The target is Cas2 from Slackia, an endonuclease of the family that helps CRISPR systems acquire new spacers. The binder is an antibody Fv.

Target sequence: MGGALRCYLVCYDIADEKRLRKVHRIIKGYGIPWQYSFFFCRISRMDILQMKADLREAINGRDDQILVLDMGESLDDAVDSVDVLGRPLNKPDVDLVII

Starting design: VH: EVQLVESGGGLVQPGRSLRLSCAASGFTFSDYFMHWVRQAPGKGLEWVSGINVKSFYTDYADSVKGRFTISRDNAKNSLYLQMNSLRAEDTALYYCAKRDVTEGGEKSGLDYWGQGTLVTVSS VL: DIQMTQSPSSLSASVGDRVTITCRASQSIYKKLNWFQHKPGKAPKLLIYGASSLQSGVPSRFSGSGSGTDFTLTISSLQPEDFATYYCQQGNIGLILTFGQGTKLEIK

Modelled complex:
């Protein structure tokens, strides 16, 4: 298992319905959805690299876009950096058990 | 045909441990979030615990945090609940349930449940 | 914590009646609400997801409505097999889920 856990936000814009379903299936293995096309991940550096590799094979590099934001190691800092307007965000519990 | 079959329930004394299992078939187990939900005698449904596809995330009802551990083995299509330090209020029928988390969350219900396994915690 | 409160706790009705059960969330959950039917000795059954979407295989006499904090399950013409306990459930897209206390629907 690779090193310390880090927090990432992952969002995507996928032009094809078939590729979208595959991208979504890949990302939901590593993260929890926050909103439409927007996932929160708290995983190791090895896991995010594996996720990126899987996603590169699934997307069309010309038509699709995936953004990965590295939010650092602290869960509390990452979650607290998000300013939510409107309906509350479904933030991860600090008691989440990580593999 | 989707099947979820719980096992491992029984009569145990308070303070003891019990491990529940749920065997899955008829669907790709590794694509779904999995949950335990219980119903105490004469009470309603209570969510107990959940786990994501690759076991990176687990969560628990406050009433069981620190005592219960959810886990899964995707190679064996199996879900588990390790229940430690059991109390009388843990007496319930325990259900295993699957959940598809779809894009945007529009279809995120517990769409199939097992028949449950009974846990009785009594002196 | 989001609390889910159902109303009524129980009701009696006759075959053919139109039945309405309500569910209130302690804070807005938009349309992240599911409805379940539970009969003694059976597994719970998902009826409605996303407040108003009918689960596959569920008869069209079941419908759901609402958004925000107030939600309604309606059975347009009650059938003998519909006598059961009904639960609303907050459909959080994370891992934590919350059920209402249930509404027992009995034959009159």
């Amino acid at each position: 298992m690779g090193g310390a856990l880090r927090c990432y936000l992952v969002c995507y814009d996928i032009a094809d319905e078939k590729r979208l379903r595959k991208v979504h299936r890949i990302i939901k293995g590593y993260g929890i959805p926050w909103q439409y096309s927007f996932f929160f991940c708290r995983i190791s550096r090895m896991d995010i690299l594996q996720m990126k590799a899987d996603l590169r094979e699934a997307i069309n590099g010309r038509d699709d876009q995936i953004l990965v934001l590295d939010m650092g190691e602290s869960l509390d800092d990452a979650v607290d950096s998000v300013d939510v307007l409107g309906r509350p965000l479904n933030k991860p519990d600090v008691d989440l058990v990580i593999i | 045909e989707v099947q979820l079959v719980e096992s491992g329930g029984g009569l145990v004394q308070p303070g003891r441990s019990l491990r529940l299992s749920c065997a899955a078939s008829g669907f790709t187990f590794s694509d779904y979030f999995m949950h335990w939900v219980r119903q105490a005698p004469g009470k309603g449904l209570e969510w107990v615990s959940g786990i994501n596809v690759k076991s990176f995330y687990t969560d628990y009802a406050d009433s069981v945090k620190g005592r219960f551990t959810i886990s899964r083995d995707n190679a064996k299509n199996s879900l588990y609940l390790q229940m430690n330090s059991l109390r009388a209020e843990d007496t319930a029928l325990y259900y295993c349930a699957k959940r598809d988390v779809t894009e945007g969350g529009e279809k995120s219900g517990l769409d199939y449940w097992g028949q449950g396994t009974l846990v009785t915690v009594s002196s | 914590d989001i609390q889910m409160t159902q109303s009524p706790s129980s009701l009696s009705a006759s075959v053919g009646d139109r039945v309405t059960i309500t569910c209130r969330a302690s804070q807005s959950i938009y349309k992240k609400l599911n409805w379940f039917q539970h009969k003694p000795g059976k597994a719970p059954k998902l009826l409605i997801y996303g407040a108003s979407s009918l689960q596959s295989g569920v008869p069209s006499r079941f419908s759901g409505s609402g958004s925000g904090t107030d939600f309604t399950l309606t059975i347009s013409s009650l059938q003998p097999e519909d006598f059961a306990t009904y639960y609303c459930q907050q459909g959080n897209i994370g891992l934590i889920l919350t059920f209402g206390q249930g509404t027992k629907l009995e034959i009159k």

The site spans a helical stretch from L20 to Y30, strand segments G31 to Q35 and F40 to R42, and a loop from R87 to D93. Target residues carry no prefix, while H: and L: mark the binder's heavy and light chains, each numbered sequentially. All structures here are modelled, so every effect on binding is a prediction, not a measurement. Each trial mutates the incumbent, the best design so far, and is judged against it.

## Trial 1

What does L:Q27R, in CDR-L1, do to the starting design?

Prediction: The added positive charge is expected to hurt. Neither design settles into a reliable pose, so contacts cannot say why.

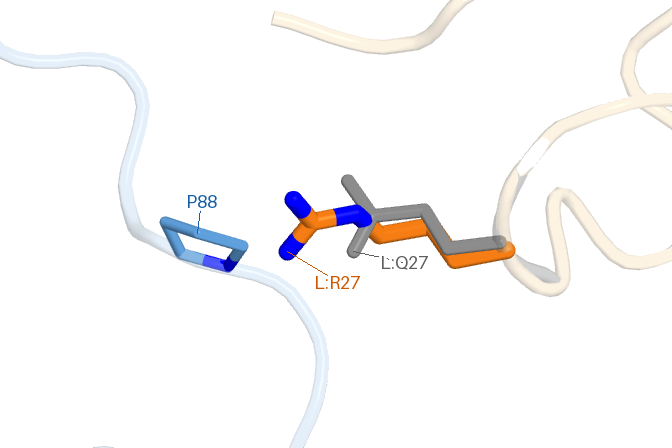
L:Q27R near target P88, with the old binder laid onto the new pose; the old side chain is gray, the new one orange and target residues blue. Each close-up shows one of several predicted models, with close polar atoms joined by dashes; the text counts only contacts that most of the models share.

## Trial 2

How does H:Y57K, a lysine for a tyrosine in CDR-H2, fare?

Prediction: Predicted binding is reduced. Placement on the target is uncertain before and after, leaving the loss unexplained.

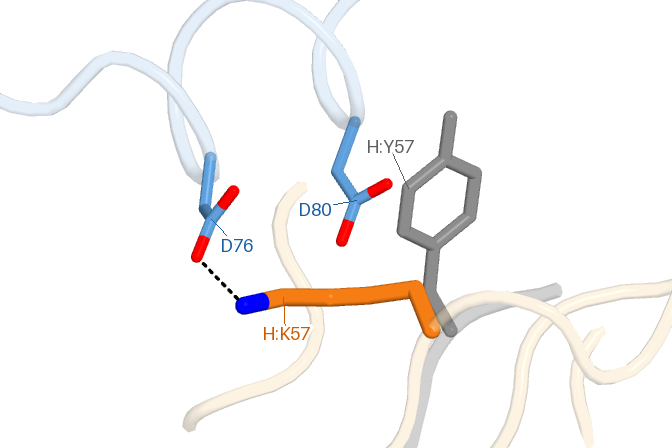
H:Y57K with target D76 and D80, the old binder laid onto the new pose.

## Trial 3

What happens with H:F56L, also in CDR-H2?

Prediction: The modelled interface improves. A credible pose appears, with H:L56 resting against target Y30. The smaller, branched side chain may fit where a rigid ring does not. This design becomes the incumbent.

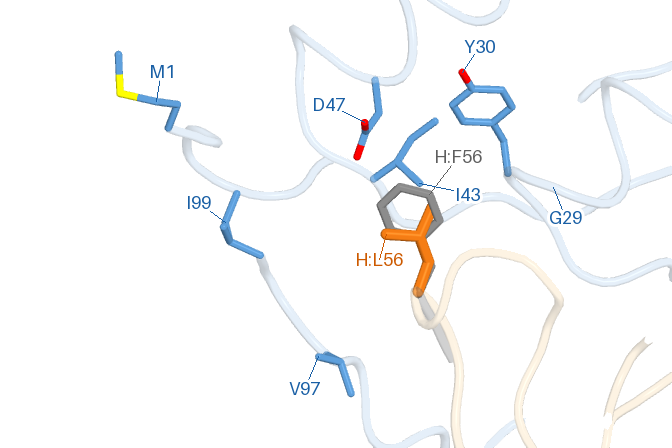
H:F56L among target residues including G29, Y30 and I43.

## Trial 4

What follows from combining H:L56G in CDR-H2 with H:V101P and H:E103I in CDR-H3?

Prediction: The set is predicted to be strongly deleterious, and the pose becomes uncertain. In the incumbent, H:L56 meets target Y30, while H:V101 lies on P33 and hydrogen-bonds to K28 through its backbone. H:E103 hydrogen-bonds to target Y12, H24 and S37. Glycine removes a side chain, proline a backbone donor and isoleucine a carboxylate, so any could contribute.

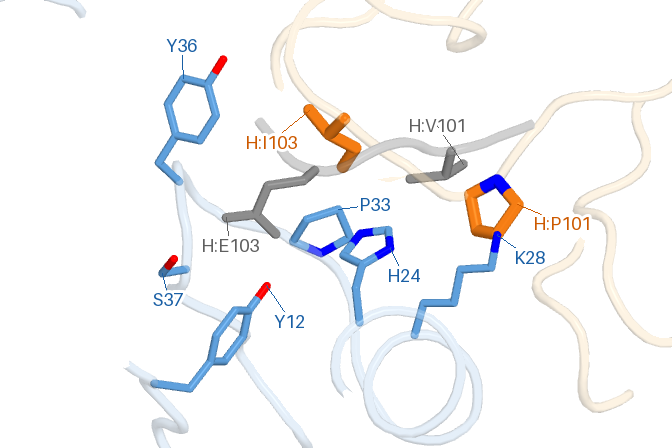
H:E103I and H:V101P with target Y12, H24, K28, P33 and S37, the variant laid onto the earlier pose.

## Trial 5

How do H:Y57D and H:T58R in CDR-H2, plus H:T102K in CDR-H3, affect binding?

Prediction: They are expected to reduce affinity sharply. Beforehand, H:Y57 covers target Y30, G31, I32 and L96. H:T58 bonds to the D95 backbone and touches V97, and H:T102 grazes H24. No dependable pose remains. Three new charges may suit these largely uncharged contacts poorly, but their effects cannot be separated.

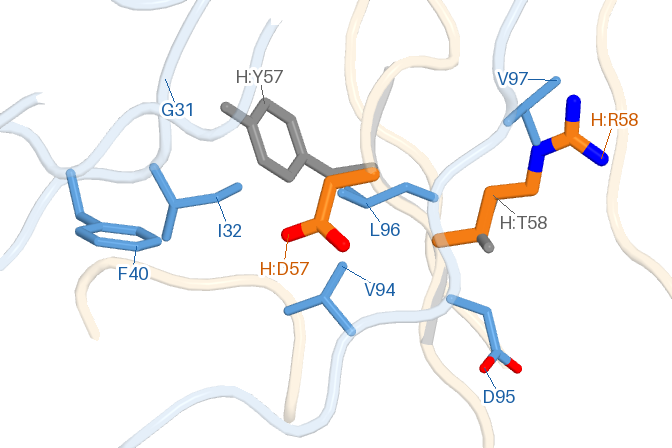
H:Y57D and H:T58R with target G31, I32, D95, L96 and V97, the variant laid onto the earlier pose.

## Trial 6

What is the effect of L:S28F in CDR-L1?

Prediction: Predicted binding is reduced. The serine only brushes target R87 and P88, and with phenylalanine the placement is unclear. A large ring may crowd this edge of the site.

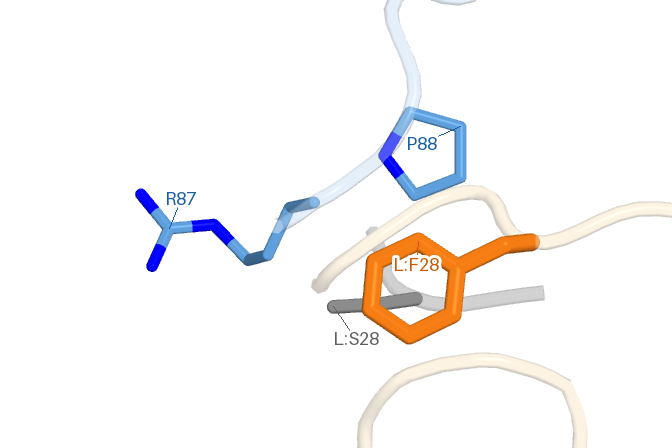
L:S28F beside target R87 and P88.

## Trial 7

What does removing a hydroxyl with H:Y57F do?

Prediction: The modelled interface deteriorates markedly, leaving no trustworthy pose. The tyrosine hydrogen-bonds to the backbone of target Y30 and R42. Phenylalanine cannot make those bonds, which may be what holds the ring in place in this incumbent.

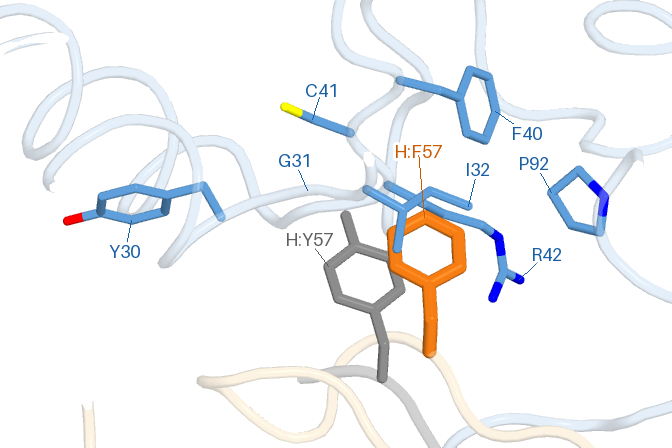
H:Y57F with target Y30, G31, I32 and R42.

## Trial 8

How does CDR-H2 respond to H:S55I?

Prediction: The mutation is expected to hurt badly. The serine makes only a glancing contact with target V97, yet the isoleucine variant has no clear pose. That contact does little to explain so large a loss.

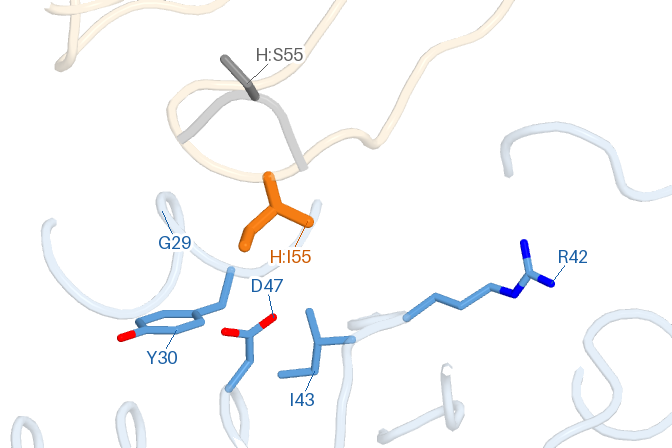
H:S55I near target G29, Y30, R42 and I43.

## Trial 9

And H:S55T, which keeps the hydroxyl and adds a methyl?

Prediction: Predicted binding is again greatly reduced, and the pose is unresolved. Threonine and isoleucine both branch at the beta carbon, so one inference is that branching disturbs the loop's shape.

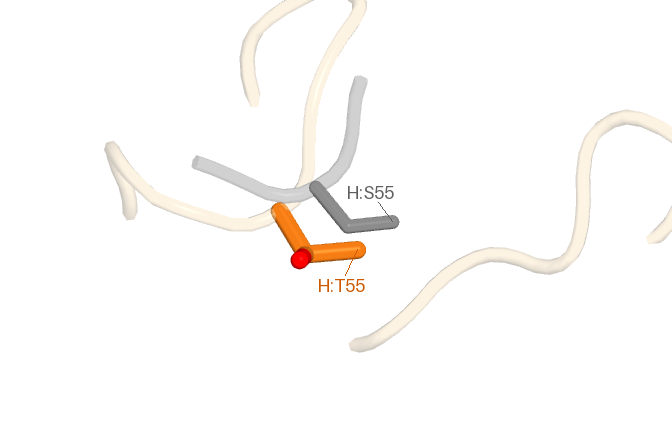
H:S55T, with no target residue close enough to be drawn.

## Trial 10

What comes of L:I93S in CDR-L3?

Prediction: It is predicted to be beneficial. Isoleucine lies against target P33 and W34, whereas serine keeps only P33. Lost contact does not explain a gain, though a smaller residue may let the loop sit more easily. The new incumbent carries L:S93.

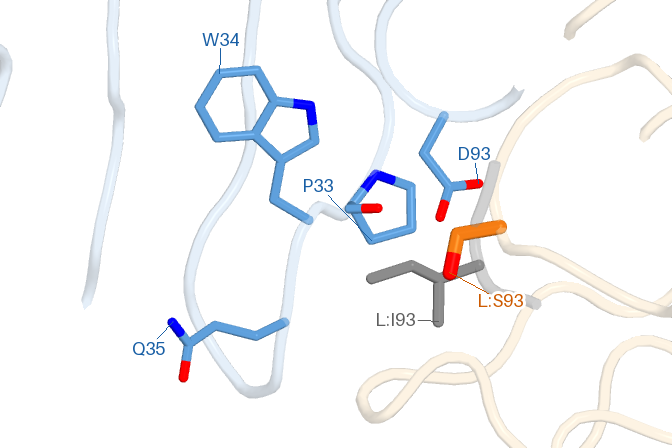
L:I93S with target P33, W34 and Q35.

## Trial 11

How does one more carbon in CDR-H3, through H:V101I, play out?

Prediction: It is expected to reduce affinity. Valine's contact with target P33 and its backbone hydrogen bond to K28 give way to faint contacts with H24 and K28. The extra bulk may nudge the backbone out of reach.

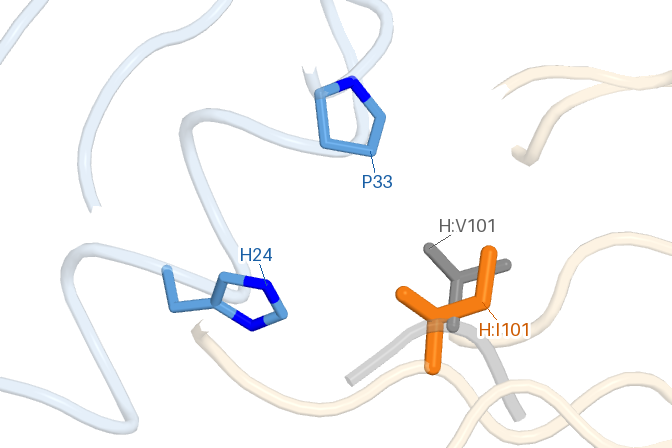
H:V101I with target H24 and P33.

## Trial 12

What does H:F33I do in CDR-H1?

Prediction: The modelled interface deteriorates severely. The phenylalanine sits against target I32, and without it the model finds no convincing arrangement. Isoleucine is also hydrophobic, which suggests that the ring's reach or flat shape matters.

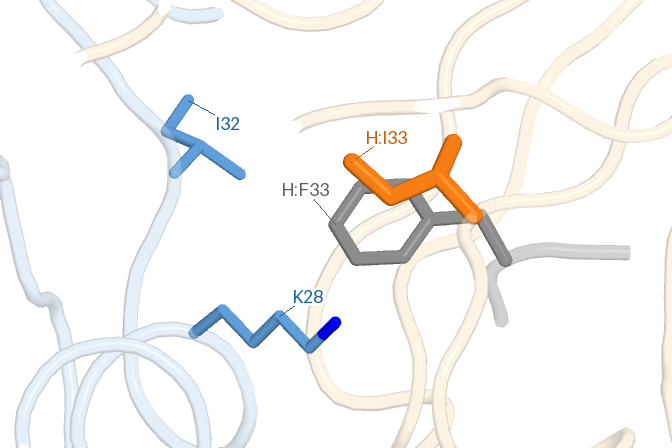
H:F33I with target K28 and I32.

## Trial 13

What results from H:Y57F together with H:T102G in CDR-H3 and L:K32Y in CDR-L1?

Prediction: The combination is expected to enhance affinity, and it becomes the incumbent. The pose shifts. H:F57 gives up the tyrosine's hydrogen bonds and Y30 contact, but nestles among target G31, I32, F40, C41, R42 and P92. L:Y32 leans on R87, where the lysine only skimmed W34. H:G102, like the threonine, just reaches H24.

Elsewhere, H:F33 gains target P33 and H:L56 gains target L5. H:N52 moves its hydrogen bond from the G29 backbone to that of G31, while H:E103 loses bonds to Y12 and H24. H:Y57F alone is strongly deleterious in the earlier model, so its effect appears to depend on context, and no single mutation can take the credit.

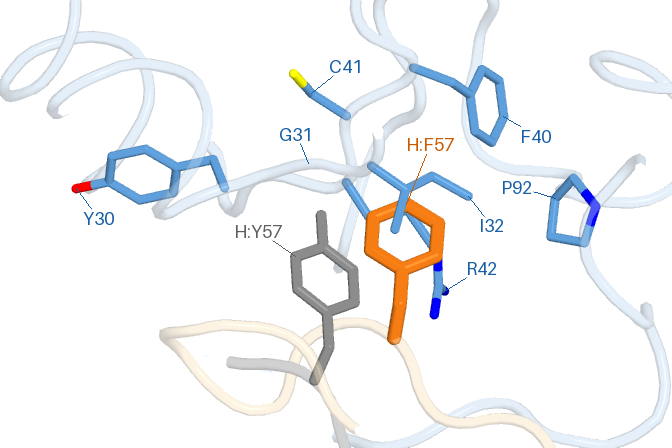
H:Y57F with target Y30, G31, I32, F40, C41, R42 and P92.

## Trial 14

How does the design take H:S55R in CDR-H2 with L:G94Y and L:L95Y in CDR-L3?

Prediction: Predicted binding is reduced by a wide margin, with no reliable pose. In the incumbent, H:S55 has no lasting target contact, L:G94 shares a backbone hydrogen bond with target P33, and L:L95 touches I32. Two tyrosines could overcrowd this close approach, though the arginine may also be responsible.

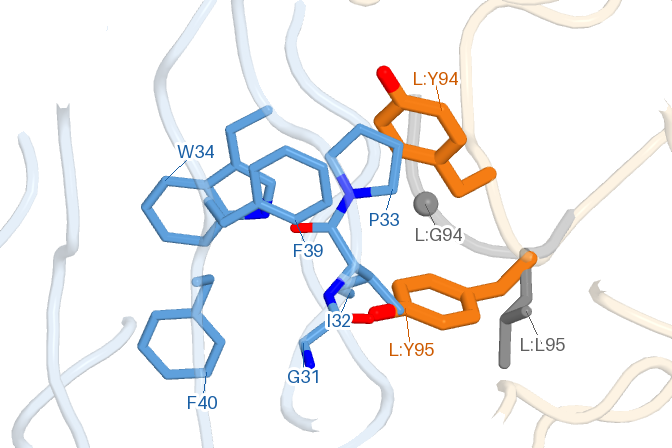
L:G94Y and L:L95Y with target I32, P33, W34 and F40, the variant laid onto the earlier pose.

## Trial 15

What about L:L95A by itself?

Prediction: This is predicted to be highly deleterious, and the binder's position becomes doubtful. Alanine is probably too short to replace leucine's hydrophobic contact with target I32.

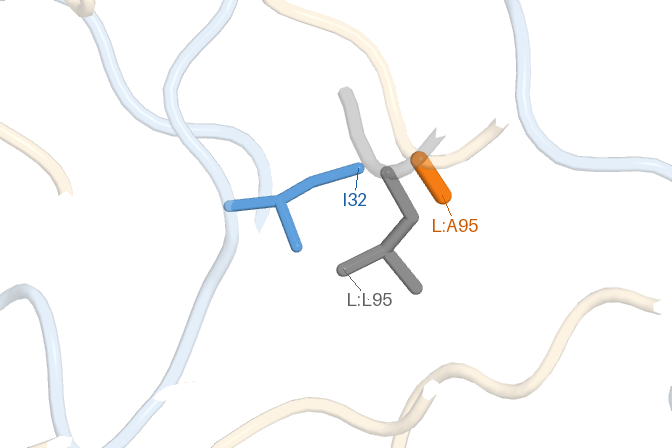
L:L95A beside target I32.

## Trial 16

What does removing a CDR-H2 charge with H:K54Q do?

Prediction: It is expected to hurt. The lysine lies along target G29 and Y30, with a backbone-to-backbone hydrogen bond to G29. Glutamine still touches G29 and bonds to its backbone, but loses Y30. Lysine's longer hydrocarbon stem may matter more here than its charge.

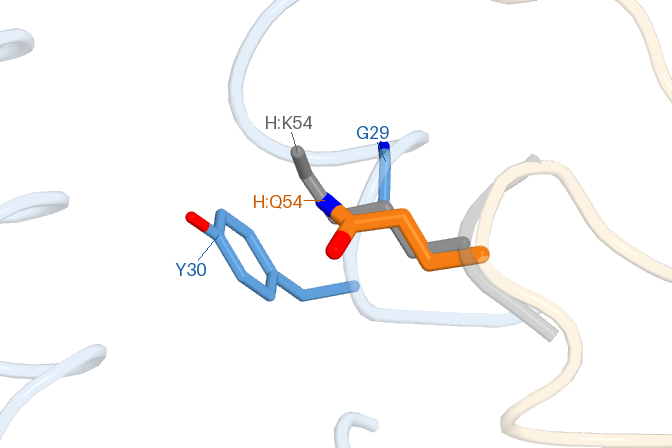
H:K54Q with target G29 and Y30.

## Trial 17

How does H:G105L in CDR-H3 turn out?

Prediction: Predicted binding is improved. Glycine makes no consistent contact, whereas leucine reaches target P33 and Q35, and H:V101 regains its backbone hydrogen bond to K28. The leucine plausibly fills spare room and steadies the loop. It joins the incumbent.

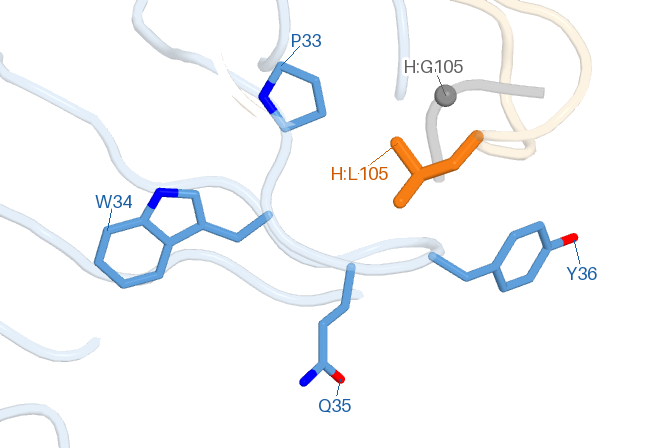
H:G105L with target P33, W34, Q35 and Y36.

## Trial 18

What happens when L:L95F puts a ring in CDR-L3?

Prediction: The modelled interface deteriorates greatly. Phenylalanine still meets target I32, but H:N52 loses its bond to G31, H:L56 leaves target L5, and H:V101 no longer rests on K28. The ring may pry the heavy chain away. With alanine also faring poorly, this position seems sensitive to size in both directions.

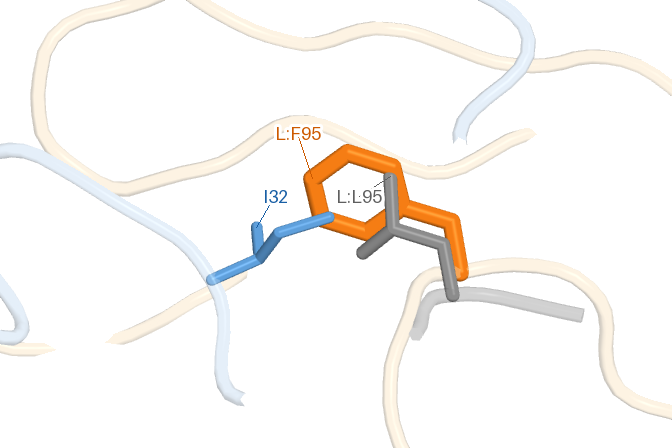
L:L95F beside target I32.

## The resulting design

The best design comes from trial 17 and carries H:F56L, H:Y57F, H:T102G, H:G105L, L:K32Y and L:I93S. Its predicted binding is much improved over the start, although the modelled interface is only moderately certain.

Final design: VH: EVQLVESGGGLVQPGRSLRLSCAASGFTFSDYFMHWVRQAPGKGLEWVSGINVKSLFTDYADSVKGRFTISRDNAKNSLYLQMNSLRAEDTALYYCAKRDVGEGLEKSGLDYWGQGTLVTVSS VL: DIQMTQSPSSLSASVGDRVTITCRASQSIYKYLNWFQHKPGKAPKLLIYGASSLQSGVPSRFSGSGSGTDFTLTISSLQPEDFATYYCQQGNSGLILTFGQGTKLEIK

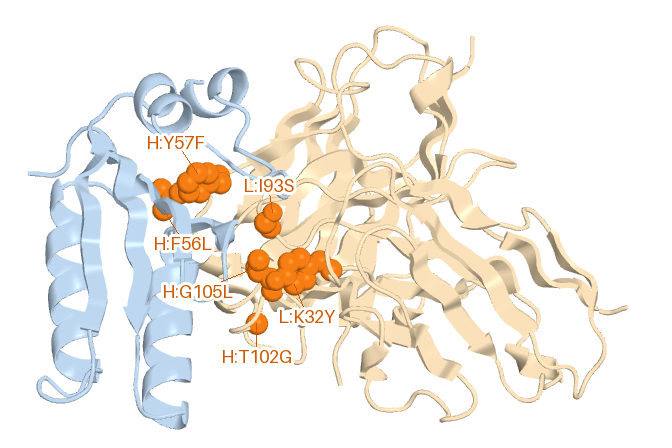
The whole final complex, with the target pale blue, the binder pale orange and side chains that differ from the start as orange spheres.

## What this target wants

The predictions favor well-fitted hydrophobic side chains around target I32 and P33: phenylalanine at H:33, valine at H:101, and leucine at L:95 and H:105. Beside target Y30, they favor leucine at H:56 and lysine at H:54. H:57 suits an aromatic ring, with phenylalanine favored only in the company of H:G102 and L:Y32, the latter lying against target R87.

Hydrogen bonds involving backbone atoms tie the modelled interface together, joining H:K54 to target G29, H:N52 to G31, H:V101 to H24 and K28, and L:G94 to P33. Small serines are preferred at H:55, L:28 and L:93.

The models argue against beta-branching at H:55, a charge at H:57, extra bulk at H:101, and a much smaller or larger residue at L:95. The clear opportunity for added bulk is H:105, where leucine reaches target surface that glycine leaves untouched.